# Nanobody replacements against a glutaredoxin-like protein

The target is a glutaredoxin-like protein.

Target sequence: MSTNRRILTKKTENISNFINNYHSDVINEVEESITNNRVVVVGMAYNPHVSKVNKVLGEQGVQFKYLEYGSYFSMWSQRLSIKMFTGFPTYPQVFVDGTLIGGCDDTIKELNEGTLFNDLKKK

Starting nanobody, numbered sequentially: QVQLQESGGGLVQPGGSLRLSCAASGSIFSLDATGWYRQAPGKQRELVAAIISKGTLPYADSVKGRFTISRDNAKNTVYLQMNSLKPEDTAVYYCTAVSERRGRHYWGQGTQVTVSS

Predicted structure:
């Protein structure tokens, strides 16, 4: 399902160029990772929700790639760039087969009540 | 916006103690982390200690066992207790706070700590 969030389209040329280049290397890495890995967790150091979701996925036998972008005191602009890319305002950001499924609580709900992880769990 | 006000700096003899305070005001509901950087002359800023809702982050190796960060949520104030001070601890100490949601990093104006005989 696509989103219908409004995005301002009228910008000056120099602002459009700035936005297009804003940490594009980080965005490329995230895109490559979600293309090449079935489950990706994007997070940051010392975030308890990131730690929790990584632990829960591990306990369920789900293999995943973890991308870490700094901590509370570093790389906040790179993390902002990822939020601008996905439209999701918090960490972790969890992807299954290239689809953003949400953060920690959303992932746990999917593991317990959904089907997206059914062929990814260890039996 | 968030405003951070440091206090408690000064001159102290080696082996002495100081307690720095950082009072936060304004739109503080979005703050995820508060901490202390220091900058000695000719050196880069160094994160010394920080605190989040679930506890403290690792201290800088140079201050482990001597410095303690704590928080009084009722006063919206974070403290840095500095014990067994050494001349190498001489620096301007900056209170800093981070709002991950806002993508913002806030700084106080700094307070001078000088450890000298």
């Amino acid at each position: 399902m696509s989103t219908n969030r409004r995005i301002l389209t009228k910008k000056t040329e120099n602002i459009s160029n700035f936005i297009n280049n804003y940490h594009s290397d980080v965005i490329n890495e995230v895109e490559e990772s979600i293309t090449n890995n079935r489950v990706v967790v994007v997070g940051m150091a010392y975030n308890p929700h990131v730690s929790k979701v990584n632990k829960v996925l591990g306990e369920q036998g789900v293999q995943f790639k973890y991308l870490e972008y700094g901590s509370y005191f570093s790389m906040w602009s790179q993390r902002l760039s990822i939020k601008m890319f996905t439209g999701f305002p918090t960490y972790p950001q969890v992807f299954v087969d290239g689809t953003l499924i949400g953060g920690c609580d959303d992932t746990i709900k999917e593991l317990n009540e959904g089907t997206l992880f059914n062929d990814l769990k260890k039996k | 916006q968030v405003q951070l006000q440091e206090s408690g700096g000064g001159l102290v003899q080696p082996g002495g103690s100081l307690r720095l305070s950082c009072a936060a005001s304004g739109s503080i509901f979005s703050l995820d982390a508060t901490g202390w950087y220091r900058q000695a002359p000719g050196k880069q800023r160094e994160l010394v200690a920080a605190i989040i809702s679930k506890g403290t982050l690792p201290y800088a190796d140079s201050v482990k066992g001597r410095f303690t960060i704590s928080r009084d949520n009722a006063k919206n104030t974070v403290y840095l207790q500095m014990n067994s001070l050494k001349p190498e601890d001489t620096a301007v100490y900056y209170c800093t706070a981070v709002s991950e949601r806002r993508g913002r990093h806030y700084w106080g104006q700094g307070t001078q700590v000088t450890v000298s005989s």

All structures and outcomes here are computed predictions, plausible but untested by experiment.

## 1. K54D

The binder's K54, in CDR2, rests against target P48. Would K54D be predicted to hold the target more firmly than the parent, the best design so far?

Result: No, less firmly. The mutant has no reliable pose, and the single original contact does not explain why.

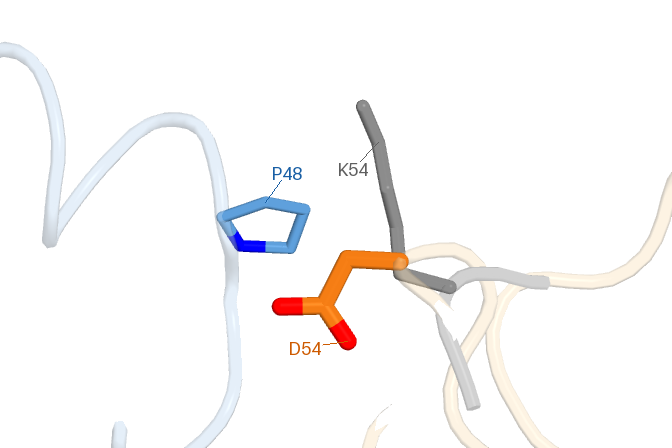
K54D beside target P48, with the old side chain gray, the new one orange and target residues blue. The close-ups each come from a single predicted structure, whose polar contacts are dashed; the text goes by what most predictions agree on, which may be fewer bonds.

## 2. T96N/E100P

In CDR3, T96 touches target F73. E100 contacts target M44, forms salt bridges with R79 and K83, and hydrogen-bonds to K83 through the backbone. Does T96N/E100P damage the modelled interface?

Result: Yes, predicted binding suffers, and the pose becomes uncertain. Proline cannot form salt bridges, a plausible cause, though T96N may contribute.

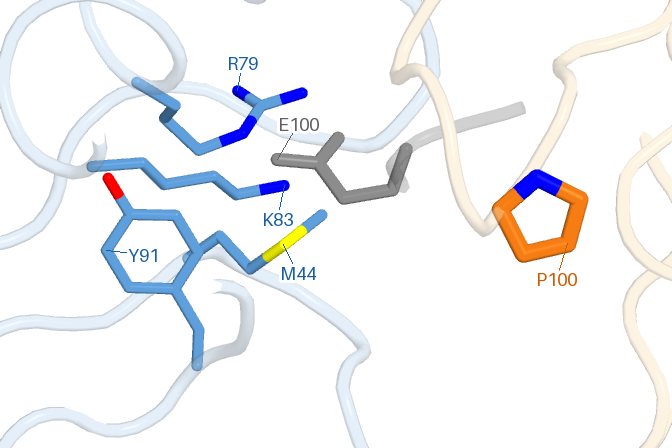
E100P, overlaid on the parent's pose, near target M44, R79 and K83.

## 3. D32G/R101E

D32 in CDR1 lies against target Y72, and R101 in CDR3 grazes target K83. Does D32G/R101E leave the target bound more firmly in the model?

Result: No, less firmly, with no dependable pose. Glycine gives up side-chain packing on Y72, but its effect cannot be separated from the charge reversal.

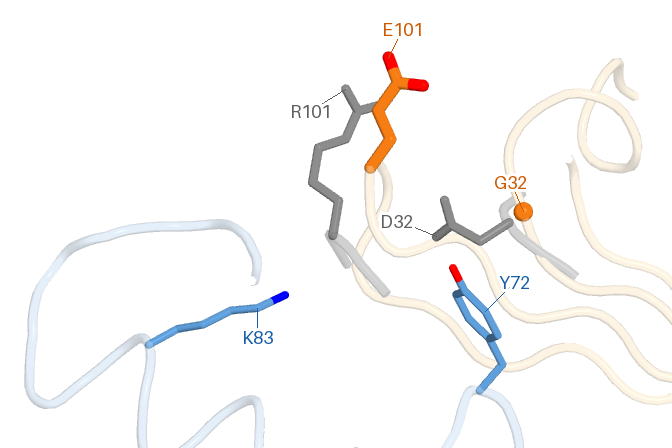
D32G/R101E, overlaid on the parent's pose, with target Y72 and K83.

## 4. I52S

I52 in CDR2 packs against target Y72. Is I52S expected to enhance or reduce affinity?

Result: It is expected to enhance it, and this mutant becomes the parent. S52 keeps the Y72 contact and hydrogen-bonds to the backbone of target Y46, which the binder's K54 now also touches. A small hydroxyl side chain probably lets the loop settle closer.

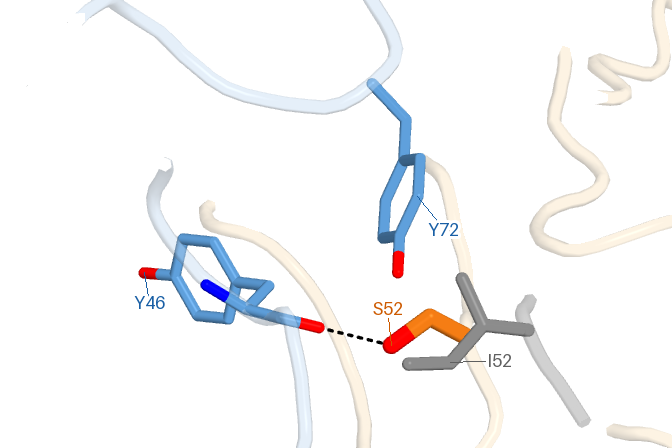
I52S with target Y46 and Y72.

## 5. A33S

A33 in CDR1 sits against target Y72 and F73. Would A33S make a stronger or weaker predicted binder?

Result: Much weaker, and no convincing pose emerges. A hydroxyl between these aromatic rings may shed water without finding a hydrogen-bond partner.

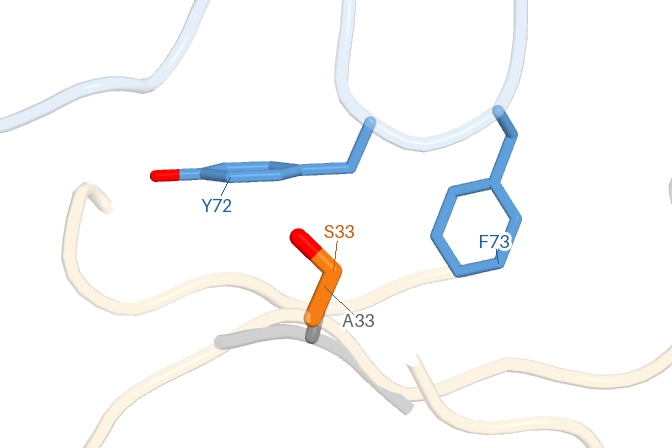
A33S, overlaid on the parent's pose, with target Y72 and F73.

## 6. S52P/E100Y

S52 bonds to the target's Y46 backbone and touches Y72. E100 contacts target M44 and Y72 and pairs with R79 and K83. Would skipping S52P/E100Y mean missing a better predicted binder?

Result: No, predicted binding declines and the pose is unresolved. The mutant lacks both the hydroxyl at 52 and the charge at 100, and either loss could matter.

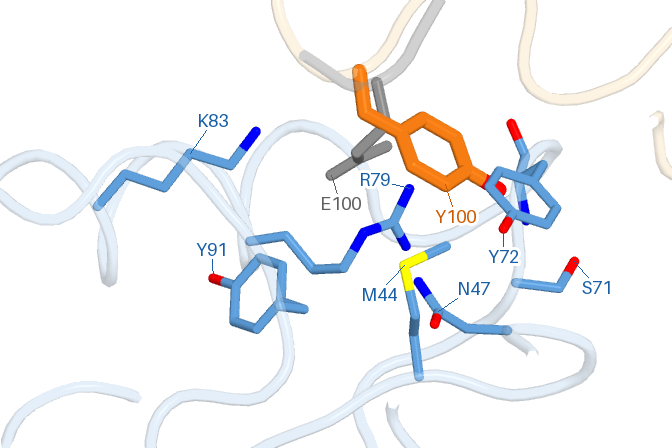
E100Y, overlaid on the parent's pose, near target M44, Y72, R79 and K83.

## 7. K54D/H105R

K54 now touches target Y46, P48 and S51, while H105 in CDR3 leans on target W76. Would K54D/H105R be predicted to grip more firmly?

Result: Yes, more firmly, and both replacements carry forward. D54 contacts target Y46, N47 and P48 and hydrogen-bonds to S51. R105 stays on W76, joined by the binder's V98. Since K54D alone hurt the starting design, it may need the loop position that S52 allows, or H105R may supply the gain.

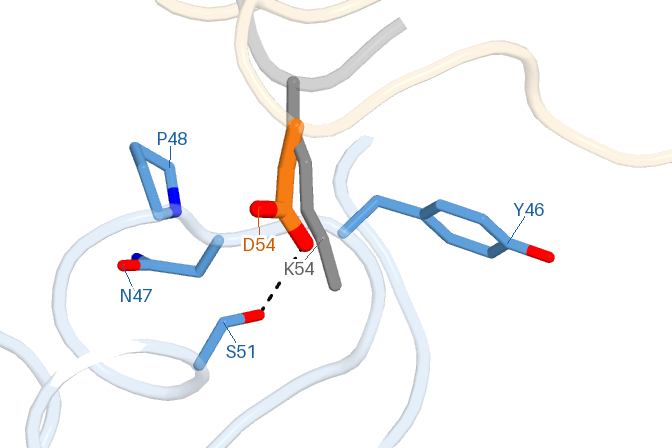
K54D with target Y46, N47, P48 and S51.

## 8. D32E/S52T

D32 and S52 both touch target Y72, and S52 bonds to the target's Y46 backbone. Does D32E/S52T harm the modelled interface?

Result: No, predicted binding holds about level, and the parent stays. Both positions keep their contacts, probably because the acid and hydroxyl are preserved. The binder's E100 and R101 gain packing on target R79 and T90, respectively, without clear benefit.

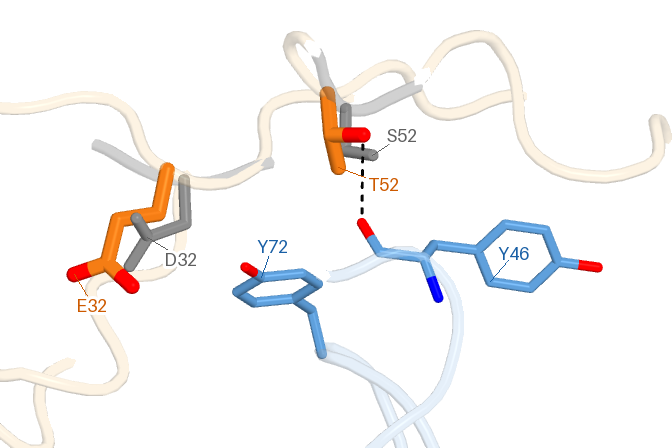
D32E/S52T with target Y46 and Y72.

## 9. L57Q/R105I

L57 in CDR2 spans target Y46 and F73, and R105 lies on target W76. Does L57Q/R105I tighten predicted binding?

Result: No, it loosens greatly, leaving no trustworthy pose. Glutamine puts a polar group against two aromatic rings, and isoleucine cannot stack on tryptophan as arginine can. Either could be responsible.

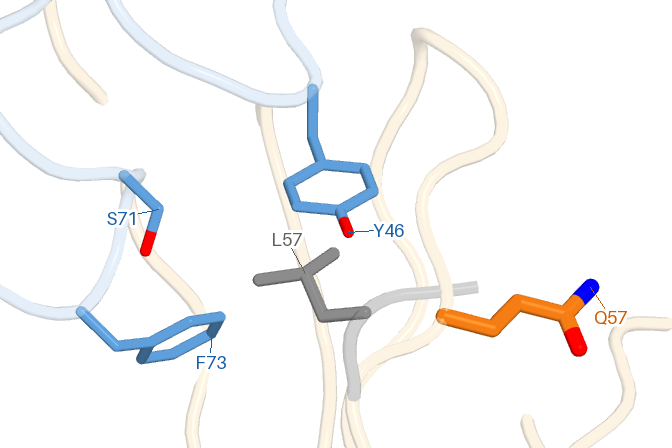
L57Q, overlaid on the parent's pose, with target Y46, S71 and F73.

## 10. S53D/G103N

S53 in CDR2 only brushes target P48, and G103 in CDR3 makes no lasting contact. Is S53D/G103N expected to raise or lower affinity?

Result: It is expected to raise it, giving a new parent. D53 packs against P48, N103 lightly touches target L80 and K83, and the binder's E100 reaches target Y91. Both loops seem to fit more closely, though neither replacement can take sole credit.

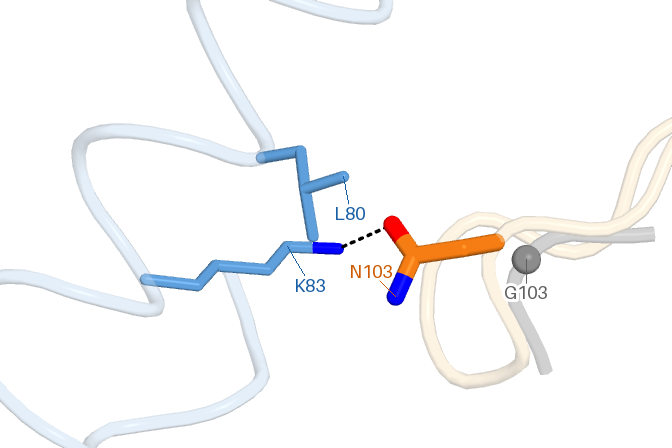
G103N with target L80 and K83.

## 11. S52L/R105M

S52 touches target Y72 and bonds to the Y46 backbone, while R105 rests on target W76. Would S52L/R105M be a stronger or weaker predicted binder?

Result: Far weaker, with no reliable pose. Leucine restores bulk at 52 and removes the hydroxyl, plausibly undoing the benefit of I52S. Losing arginine at 105 may also count.

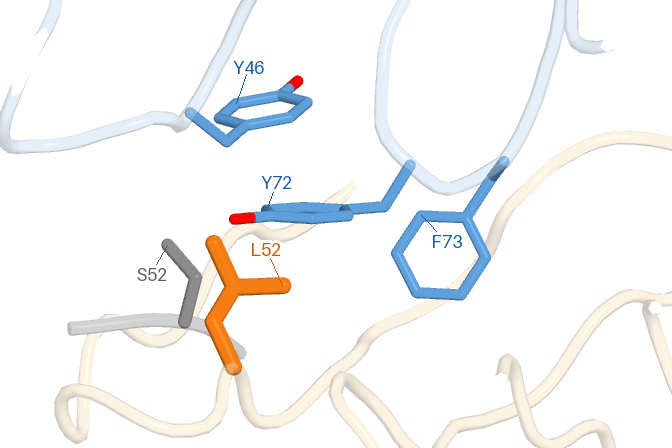
S52L with target Y46, Y72 and F73.

## 12. T56G

T56 in CDR2 just grazes target Y46. Would passing over T56G forfeit a better predicted binder?

Result: No, predicted binding falls sharply and the pose is uncertain. So light a contact does not explain this, but glycine may make the loop too flexible.

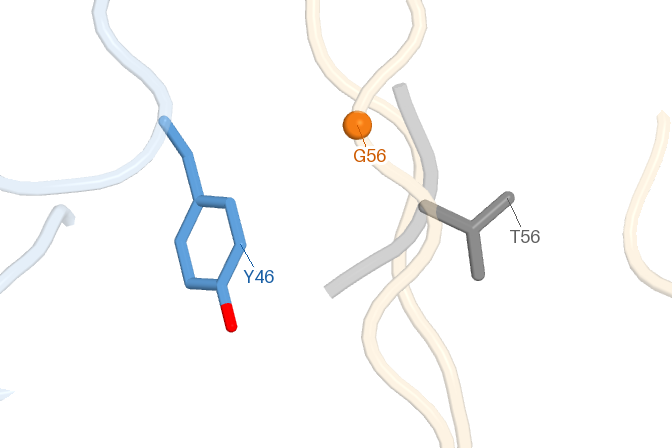
T56G with target Y46.

## 13. T56G/R101G

T56 skims target Y46, and R101 now packs against target T90. Would T56G/R101G hold on more firmly in the model?

Result: No, less firmly. G56 still skims Y46, and G101 only brushes target P89. The decline is milder than with T56G alone, for reasons the contacts do not reveal.

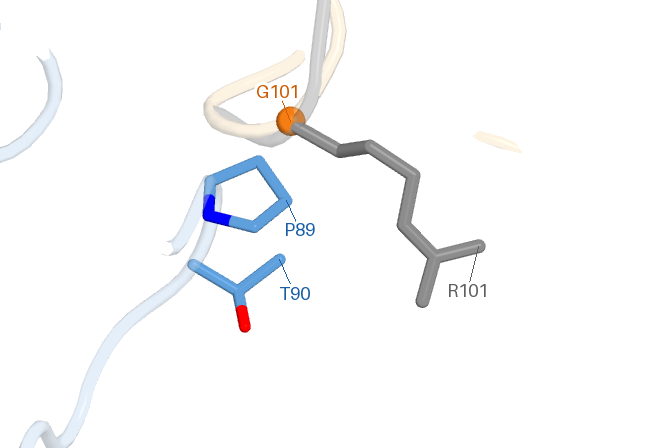
R101G with target P89 and T90.

## 14. G55R/R101G

G55 in CDR2 has no stable target contact, while R101 lies against target T90. Does G55R/R101G damage the modelled interface?

Result: Yes, predicted binding suffers. R55 finds no steady partner, and G101 grazes target P89 and T90. The binder's D53 loses its packing on target P48, and D54 on target Y46 and N47. These nearby losses suggest that the CDR2 turn needs glycine at 55, though R101G changes too.

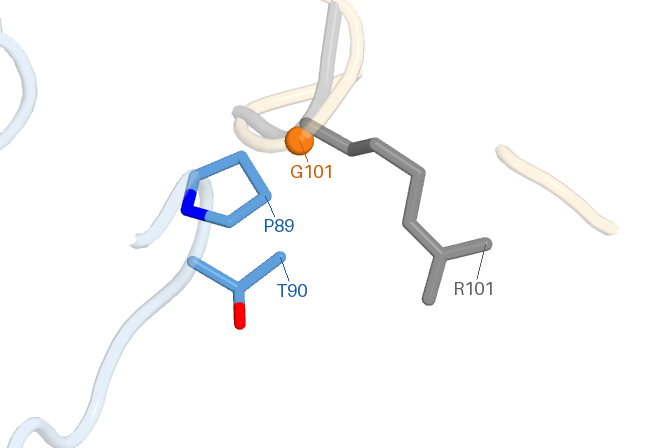
R101G with target P89 and T90.

## 15. T56G/R104L

T56 lightly touches target Y46, as R104 in CDR3 does target W76. Does T56G/R104L leave the target more firmly bound in the model?

Result: No, less firmly. Both faint contacts persist, so they offer no explanation. Every mutant carrying T56G trails the parent, which points toward a structural role for threonine.

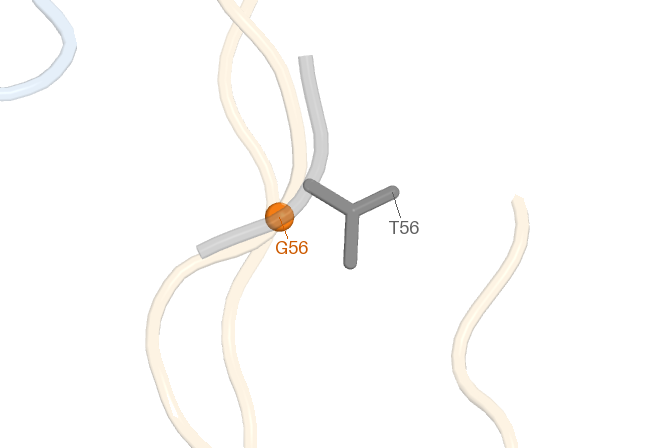
T56G, with no target residue near enough to be drawn.

## 16. S99D/R101G

S99 in CDR3 makes no consistent target contact, and R101 rests on target T90. Is S99D/R101G expected to enhance or reduce affinity?

Result: It is expected to enhance it, and both replacements are kept. D99 has no steady contact, G101 brushes target K83, P89 and T90, and the binder's E100 loses its packing on target Y91. The contacts do not explain the gain, but a more negative loop may suit target R79 and K83. The earlier R101G mutants may have been held back by their CDR2 replacements.

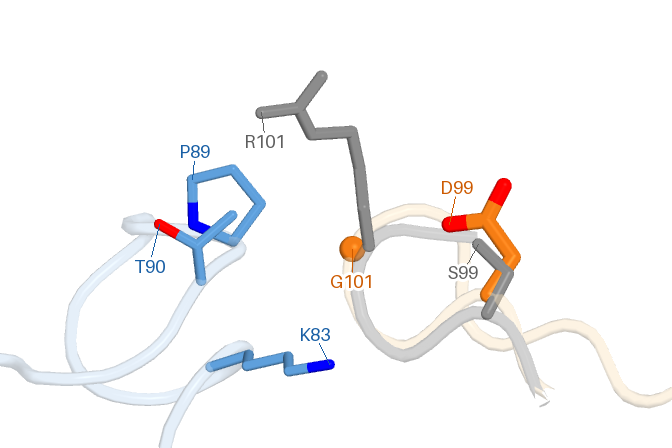
S99D/R101G with target K83, P89 and T90.

## What this target wants

The best design carries I52S/S53D/K54D/S99D/R101G/G103N/H105R. It is predicted to bind far better than the starting nanobody, with moderate confidence in its modelled interface.

Final sequence: QVQLQESGGGLVQPGGSLRLSCAASGSIFSLDATGWYRQAPGKQRELVAAISDDGTLPYADSVKGRFTISRDNAKNTVYLQMNSLKPEDTAVYYCTAVDEGRNRRYWGQGTQVTVSS

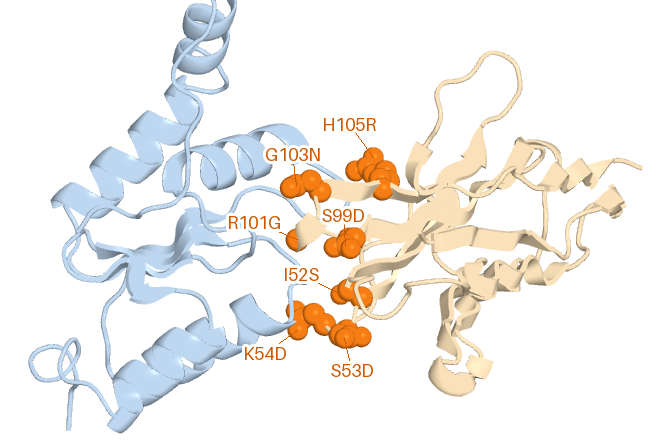
The final complex, with the target pale blue, the binder pale orange and the changed side chains as orange spheres.

The predictions favor nonpolar side chains against the target's aromatic residues Y46, Y72, F73 and W76, supplied by the binder's A33, L47, A50, L57, P58 and V98. Binder position 32, beside target Y72, appears to accept either acid.

In CDR2, they favor a small hydroxyl at 52, serine or threonine, to bond with the target's Y46 backbone. In that setting, aspartates at 53 and 54 fit against target P48, with D54 bonding to S51.

In CDR3, they favor E100 for salt bridges to target R79 and K83, and N103, which in the final model touches target W76 and bonds to K83. D99 with G101 is favored as a pair, and arginine at 105 is retained, though its own contribution is uncertain.

The clearest replacements to avoid are A33S and T56G, each predicted to be very costly alone. Evidence from paired replacements also argues against leucine or proline at 52, arginine at 55, glutamine at 57, losing the acid at 100, and isoleucine or methionine at 105.